Designing a minibinder for a Lentibacillus Mrr domain protein

The target is a type IV restriction endonuclease Mrr domain-containing protein from Lentibacillus sp. JNUCC-1, possibly just one domain of it.

Target sequence: MARRHFRLQRKQKEAELRKQELERLGNLNSLKKMTPIDFEYYISDLFHQMGFDAHVTKATGDGGKDILIYKKDFHAIIECKRYVKQKVTRPHVQKFYSAIIDCKADKGYIITTGEFTAQAISYAIGKSIVLIDGRRLIRIIEDITQGAEQGAHADMILRLT

The site includes hydrophobic residues on helices (F47, M50, I121, I140), strands (Y109, V130, L131) and loops (F52, I125), along with the charged K87, K107, R136, R139 and D143. The binder has 63 residues and two helices.

Starting design: MTEEDGDEWWELVDEAFDEALEAADAAGKLPTMTGLERLNSMYDASIEAMRRLEANMRARAGQ

Modelled complex:
Amino acid sequence: MARRHFRLQRKQKEAELRKQELERLGNLNSLKKMTPIDFEYYISDLFHQMGFDAHVTKATGDGGKDILIYKKDFHAIIECKRYVKQKVTRPHVQKFYSAIIDCKADKGYIITTGEFTAQAISYAIGKSIVLIDGRRLIRIIEDITQGAEQGAHADMILRLT
Amino acid sequence: MTEEDGDEWWELVDEAFDEALEAADAAGKLPTMTGLERLNSMYDASIEAMRRLEANMRARAGQ
């Protein structure tokens, strides 16, 4: 009787497929082609792989927090800006800071496929705000997808193909 | 702060973050570094990068 064994194998396969998808789509060209909501789910999954409980908020027009993350005594909000040519501006960061305060979050992350203006950077520094532009986002993705599980993925793929 | 200063800030962020990871590696902590600890190191690097940028700007003005 191998029912428990098959369930464990399925969970391992699902986790490995999620990491492969993160890696496959972890480049700026692919990220910029996503819809805004697909980008939010991608970022949510990335933070889940980093060890957070991550939850995409329901779609609303008010913005300011797209994802809620939790880990033990820490919680934060994430704003996603899936931009092709636009930059994140000071007003964007000011609105986001207000959301951090209103939610009483420990930190906020603004994550964009694009860039931040110098005014946005100047406003954010010294506050509970972490700016992640497209280049740093790719760096984070690479760190997460190229971790210690590389050998396990290769073994599983070879056995299943 | 000019856009060129913003570009320099990002380079300084990369430098400060790499230094933090090298220090963690030297201390044997890198294999167990959590996602939160990595994000906190990025936050700390952004603060240090601004400090370094301001120092560089003062040095250029003083020539």

All structures and binding outcomes here are computed predictions, and none is a measurement. Each candidate is made from the reference, the best design so far, and compared with it.

1. What happens with T2A, at a binder loop residue that only grazes the target's A118? The candidate scores far below the starting design, which remains the reference. No reliable complex is predicted, and so small a contact does not explain the drop.

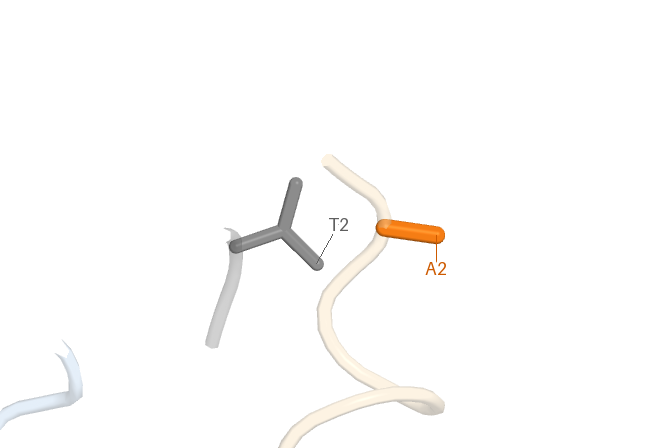
T2A overlaid on the earlier pose, old side chain gray and new orange; target residues, otherwise blue, are too distant to appear. In every panel, a dashed line is a polar contact in that particular model; the discussion ignores those that don't recur across predictions.

2. How do L36S and Y43F fare in helix 2, where L36 rests on the target's F52 and F74, and Y43 meets its K107, I129 and V130 and hydrogen-bonds to the K127 backbone? Together they score far below the reference. The binder shifts: S36 lies against the target's F52 and K71 with a backbone hydrogen bond to its M50, while F43 keeps only V130. Lost hydrophobic contact may be responsible, but neither mutation is tested alone.

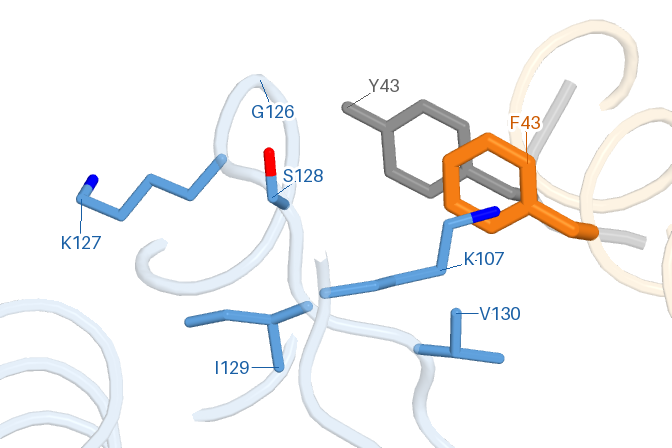
Y43F beside target residues K107, K127, I129 and V130.

3. What follows from D18I and L39F, given that D18 forms a salt bridge with the target's R139 and L39 sits among its F47, M50, F52 and Y109? This pair scores far below the reference, with no dependable placement on the target. The lost charge pair or a ring crowding the hydrophobic pocket could each account for that.

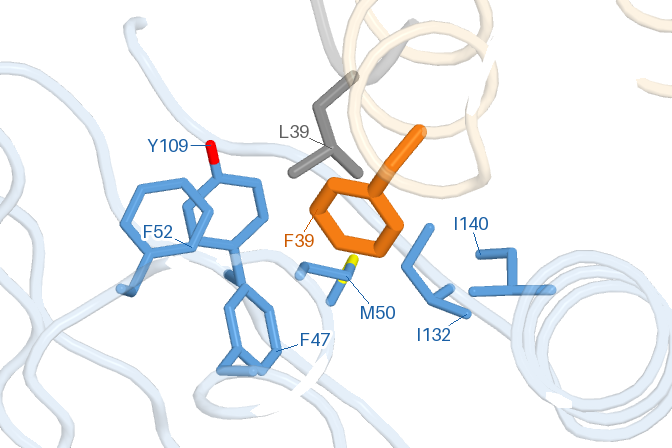
L39F among target residues F47, M50, F52 and Y109.

4. What about L39I at that same pocket, plus E3D in helix 1, where E3 pairs with the target's K87, touches T117 and A118, and hydrogen-bonds to the A118 backbone? Conservative as they are, the mutations score far below the reference. In a shifted pose, D3 merely brushes A118, and I39 meets the target's M50, Y109 and I140 but loses F47 and F52. Aspartate may be too short, and isoleucine may branch too near the backbone.

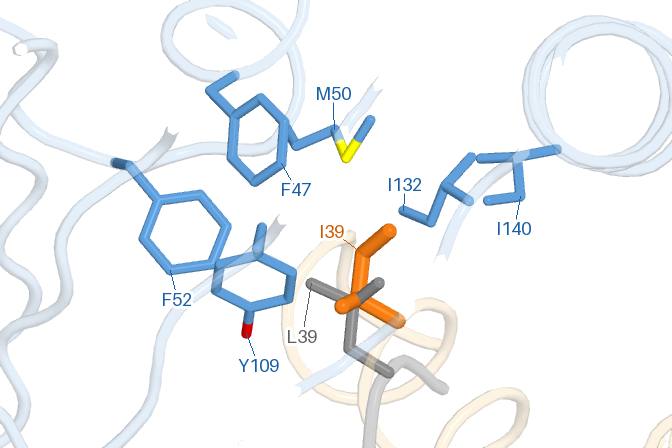
L39I with target residues F47, M50, F52, Y109 and I140.

5. How does the binder respond to E3H and W9Y, which replace the partner of the target's K87 and a helix 1 tryptophan lying on its I121 and I125? It scores far below the reference, and its position becomes uncertain. Histidine lacks the negative charge and tyrosine offers less surface, so either could contribute.

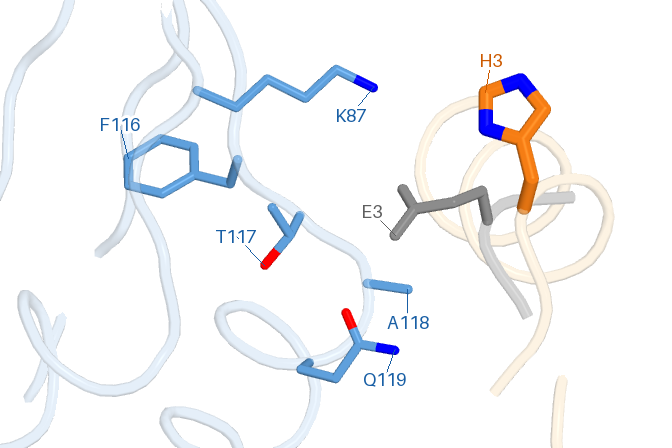
E3H near target residues K87, T117 and A118.

6. What comes of F17Y and S46M, where F17 in helix 1 leans on the target's R139 and S46 in helix 2 scarcely reaches its I125? The candidate scores above the reference and takes its place, carrying both mutations forward. Y17 stays on R139 and M46 reaches the target's V130 and L131, although the binder's M42 loses contact with I140. A longer, nonpolar side chain plausibly suits that hydrophobic strand, but the credit cannot be divided.

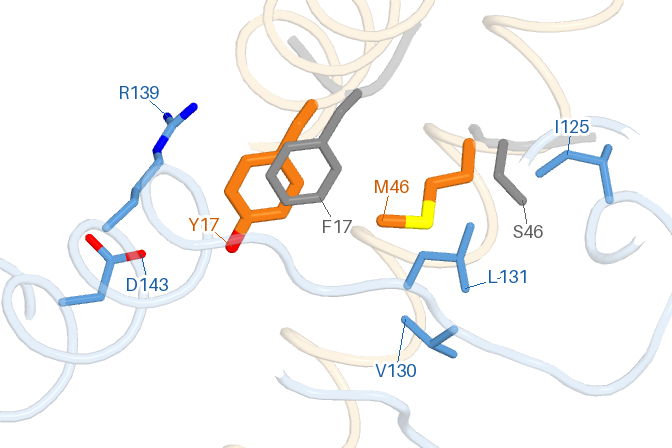
S46M and F17Y with target residues I125, V130, L131, R139 and D143.

7. What does R38Y do in helix 2, where the arginine now only skims the target's D143 and A148? It scores above the reference and is kept. Y38 lies against the target's D143 and I144 and hydrogen-bonds to the D143 backbone, while the binder's M42 regains I140. The ring probably fits this target helix more snugly than a flexible arginine does.

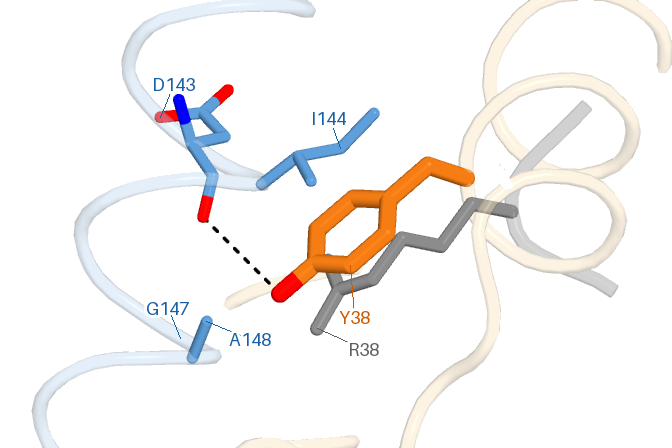
R38Y beside target residues D143, I144, G147 and A148.

8. Does L30Q matter, at a binder loop position with no lasting target contact? It scores far below the reference and yields no trustworthy complex. Interface contacts offer no explanation, though the leucine may support the binder's own fold.

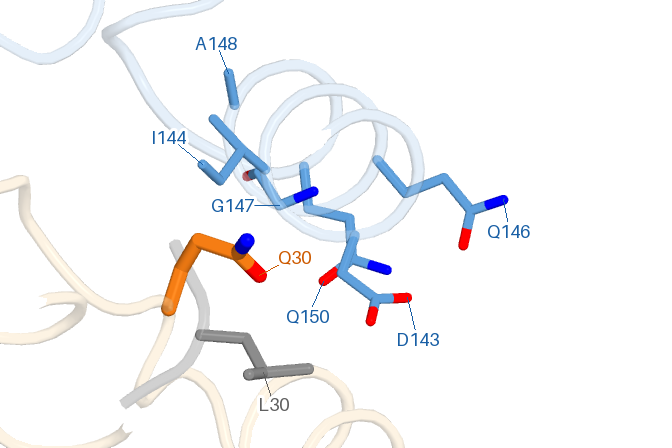
L30Q overlaid on the earlier pose, near target residues D143, G147 and Q150.

9. Where do G6W and D18Y lead, in place of a helix 1 glycine that grazes the target's I121 and the aspartate paired with its R139? The result scores far below the reference. W6 covers the target's A118, I121, S122 and I125, Y18 hydrogen-bonds to its D143, and the binder's D14 picks up R139. However, the binder's M1 leaves A118 and I121, and E3 leaves T117. The tryptophan may displace the binder's N-terminus, and losing D18 may also cost something.

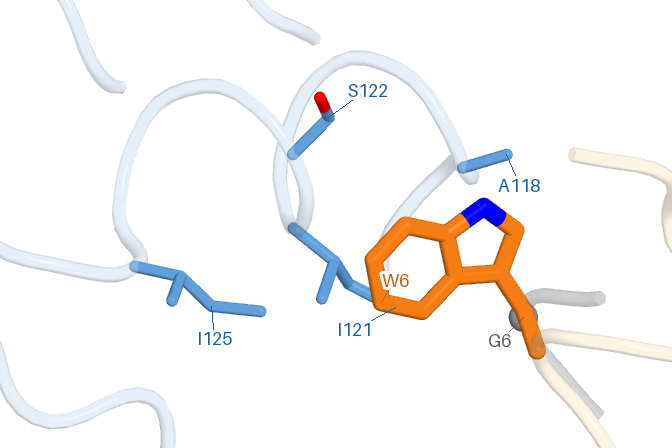
G6W with target residues A118, I121, S122 and I125.

10. What is the effect of L39Y and M42D in helix 2, where L39 contacts the target's F47, F52 and Y109, and M42 its R136 and I140? The candidate scores far below the reference, without a credible bound arrangement. Burying a hydroxyl or a charge among hydrophobic residues is probably costly, even with R136 nearby.

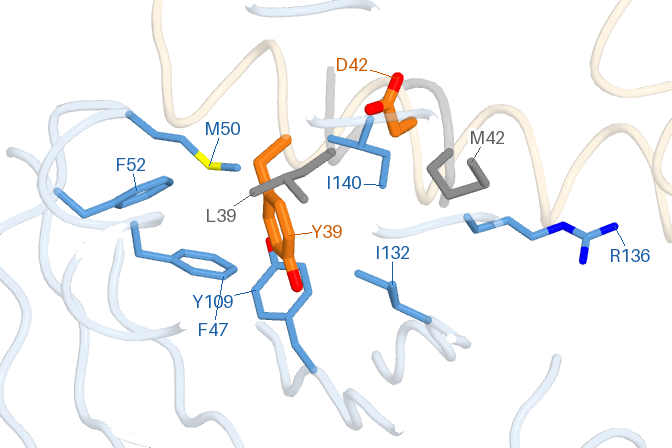
L39Y and M42D overlaid on the earlier pose, with target residues F47, F52, Y109, R136 and I140.

11. How does L39F fare with Y43R, changing both the pocket leucine and the tyrosine that meets the target's K107, K127, I129 and V130? This combination scores far below the reference and cannot be placed reliably. Arginine may be repelled by K107, though a second setback involving L39F also casts suspicion on the ring.

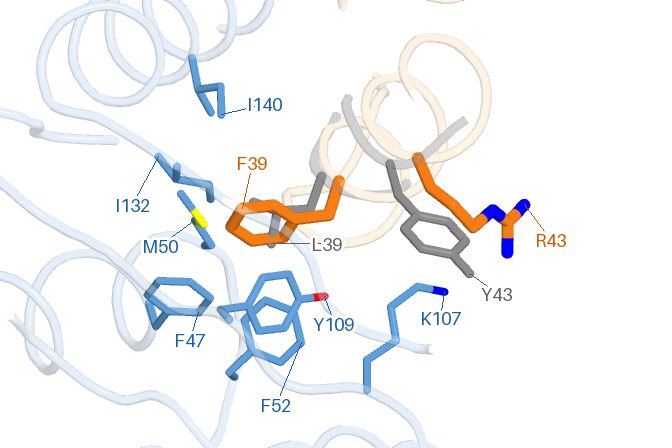
L39F and Y43R overlaid on the earlier pose, with target residues F47, F52, K107 and Y109.

12. What if helix 1 takes W10Y and Y17I, where W10 touches the target's F116, I121, L131, D133 and R136, and Y17 rests on its R139 and hydrogen-bonds to D143? The pair scores far below the reference, and no convincing complex emerges. Both side chains shrink, so lost contact at either is a possible cause.

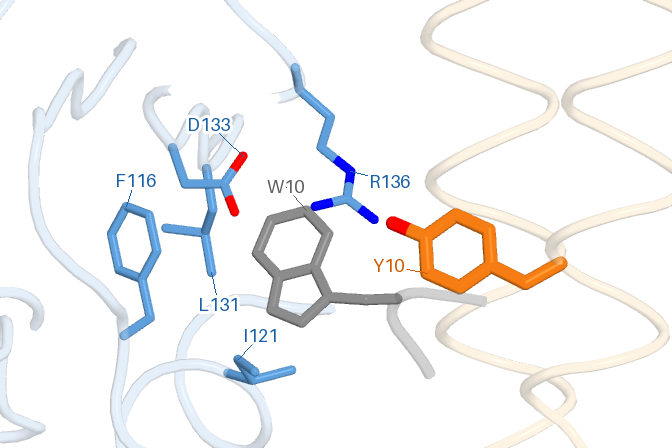
W10Y overlaid on the earlier pose, among target residues F116, I121, L131, D133 and R136.

13. What results from M42F and Y43H, with M42 lying on the target's R136 and I140, and Y43 on its K107, I129, V130 and the K127 backbone? Scoring above the reference, this candidate replaces it, and both mutations stay. F42 keeps the old contacts and adds the target's V130 and I132. H43 hydrogen-bonds to K107 and touches S128 and V130. The binder's M46 also gains I125, while W10 loses L131. Fuller hydrophobic packing, the new hydrogen bond, or both may explain the gain.

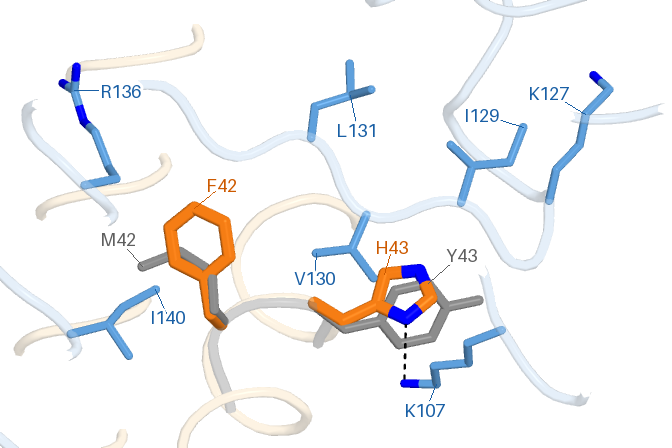
M42F and Y43H with target residues K107, V130, R136 and I140.

14. How do L21I and Y38F compare, given that L21 in helix 1 touches the target's D143, while Y38 contacts I144 and hydrogen-bonds to the D143 backbone? They score about level with the reference, which stays. I21 hardly reaches D143, F38 keeps its contacts without the hydrogen bond, and the binder's M1 gains a backbone hydrogen bond to the target's Q119. This suggests that the ring at 38 matters more than its hydroxyl.

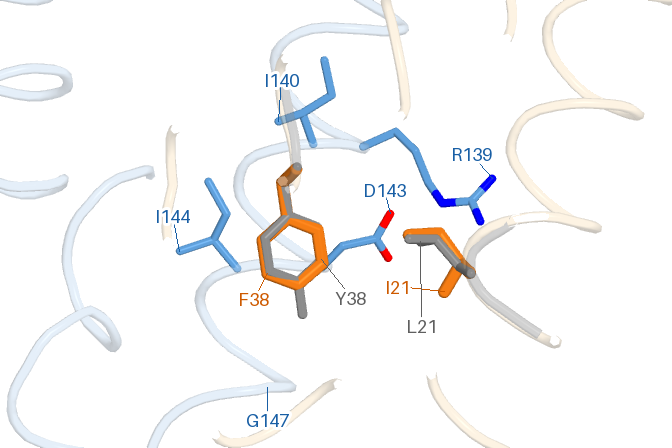
Y38F and L21I near target residues R139, D143 and I144.

15. What about E3W and H43L, which replace the binder's salt bridge to the target's K87 and its hydrogen bond to K107? The candidate scores far below the reference. W3 settles on the target's A118 and I121, which the binder's M1 vacates, and L43 touches K107 and V130 without a hydrogen bond. Lost polar contacts may matter, as may the displacement of M1, also seen with G6W.

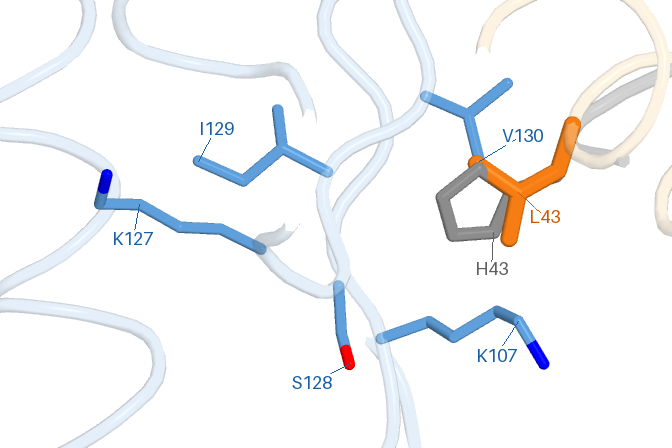
H43L beside target residues K107, S128 and V130.

16. What happens when L21I, at the contact with the target's D143, accompanies H43F, at the contact with its K107, S128 and V130? The two score roughly even with the reference and are not adopted. I21 only brushes D143, and F43 lies on K107 and V130. The hydrogen bond from 43 thus seems dispensable here, which hints that L36S is the larger problem in candidate 2, although the surrounding sequence differs.

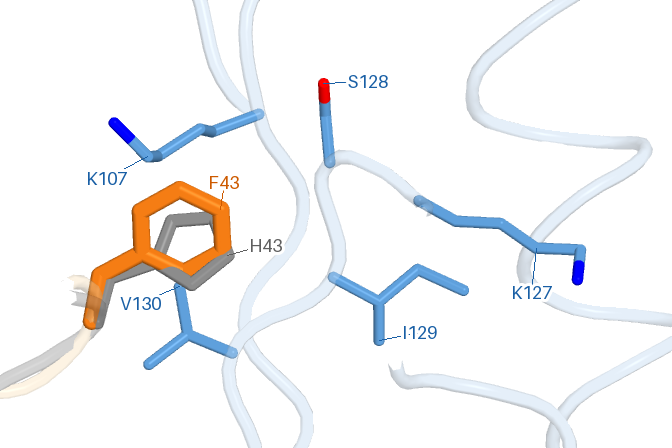
H43F beside target residues K107, S128 and V130.

17. What does W10Y do alone, where the tryptophan meets the target's F116, I121, D133 and R136? It scores about the same as the reference, which is retained. Y10 touches the target's E115, I121, D133 and R136, with hydrogen bonds to the F116 backbone and from its own backbone to R136. These may offset the binder's W9 losing I125 and P31 losing Q150. Y17I becomes the likelier culprit in candidate 12, though that comparison starts from another reference.

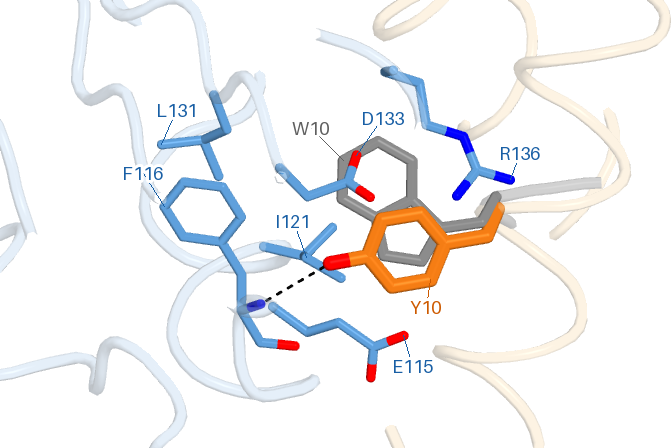
W10Y among target residues E115, F116, I121, D133 and R136.

The best design overall is candidate 13, which carries F17Y, R38Y, M42F, Y43H and S46M. It scores far above the starting design, and its interface is predicted with confidence.

Final design: MTEEDGDEWWELVDEAYDEALEAADAAGKLPTMTGLEYLNSFHDAMIEAMRRLEANMRARAGQ

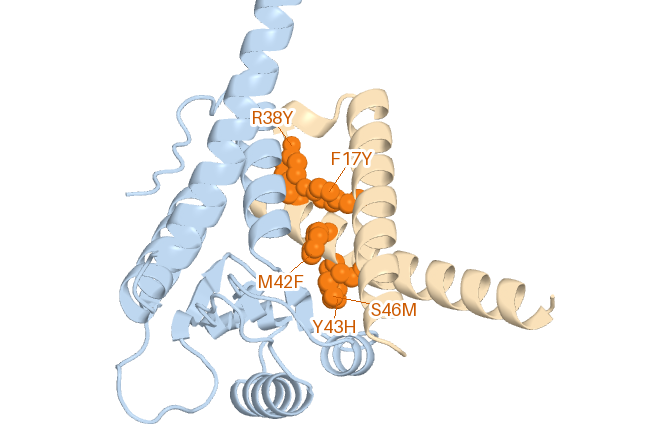
The final complex, with the target pale blue, the binder pale orange and the side chains changed from the start as orange spheres.

The predictions favor a binder whose helix 2 presents substantial nonpolar side chains to the target. Leucine suits position 39, against the target's F47, F52 and Y109, with L36 nearby on F52 and F74. Tyrosine or phenylalanine at 38 covers the target's D143 and I144. The binder's F42 and M46 cover the patch around V130, although each arrives with a second mutation. At 43, histidine or phenylalanine serves beside the target's K107.

Along helix 1, the predictions favor aromatic residues at 9, 10 and 17, with tryptophan or tyrosine at 10. The acidic E3, D14 and D18 pair with the target's K87, R136 and R139, respectively.

The predictions argue against replacing the binder's E3, D18 or L39, placing bulky rings at 3 or 6 near M1, or putting serine at 36, aspartate at 42 or arginine at 43, though all of that evidence comes from paired mutations. T2 and L30 are also best kept, since a single mutation at either scores far below the reference despite little or no contact with the target.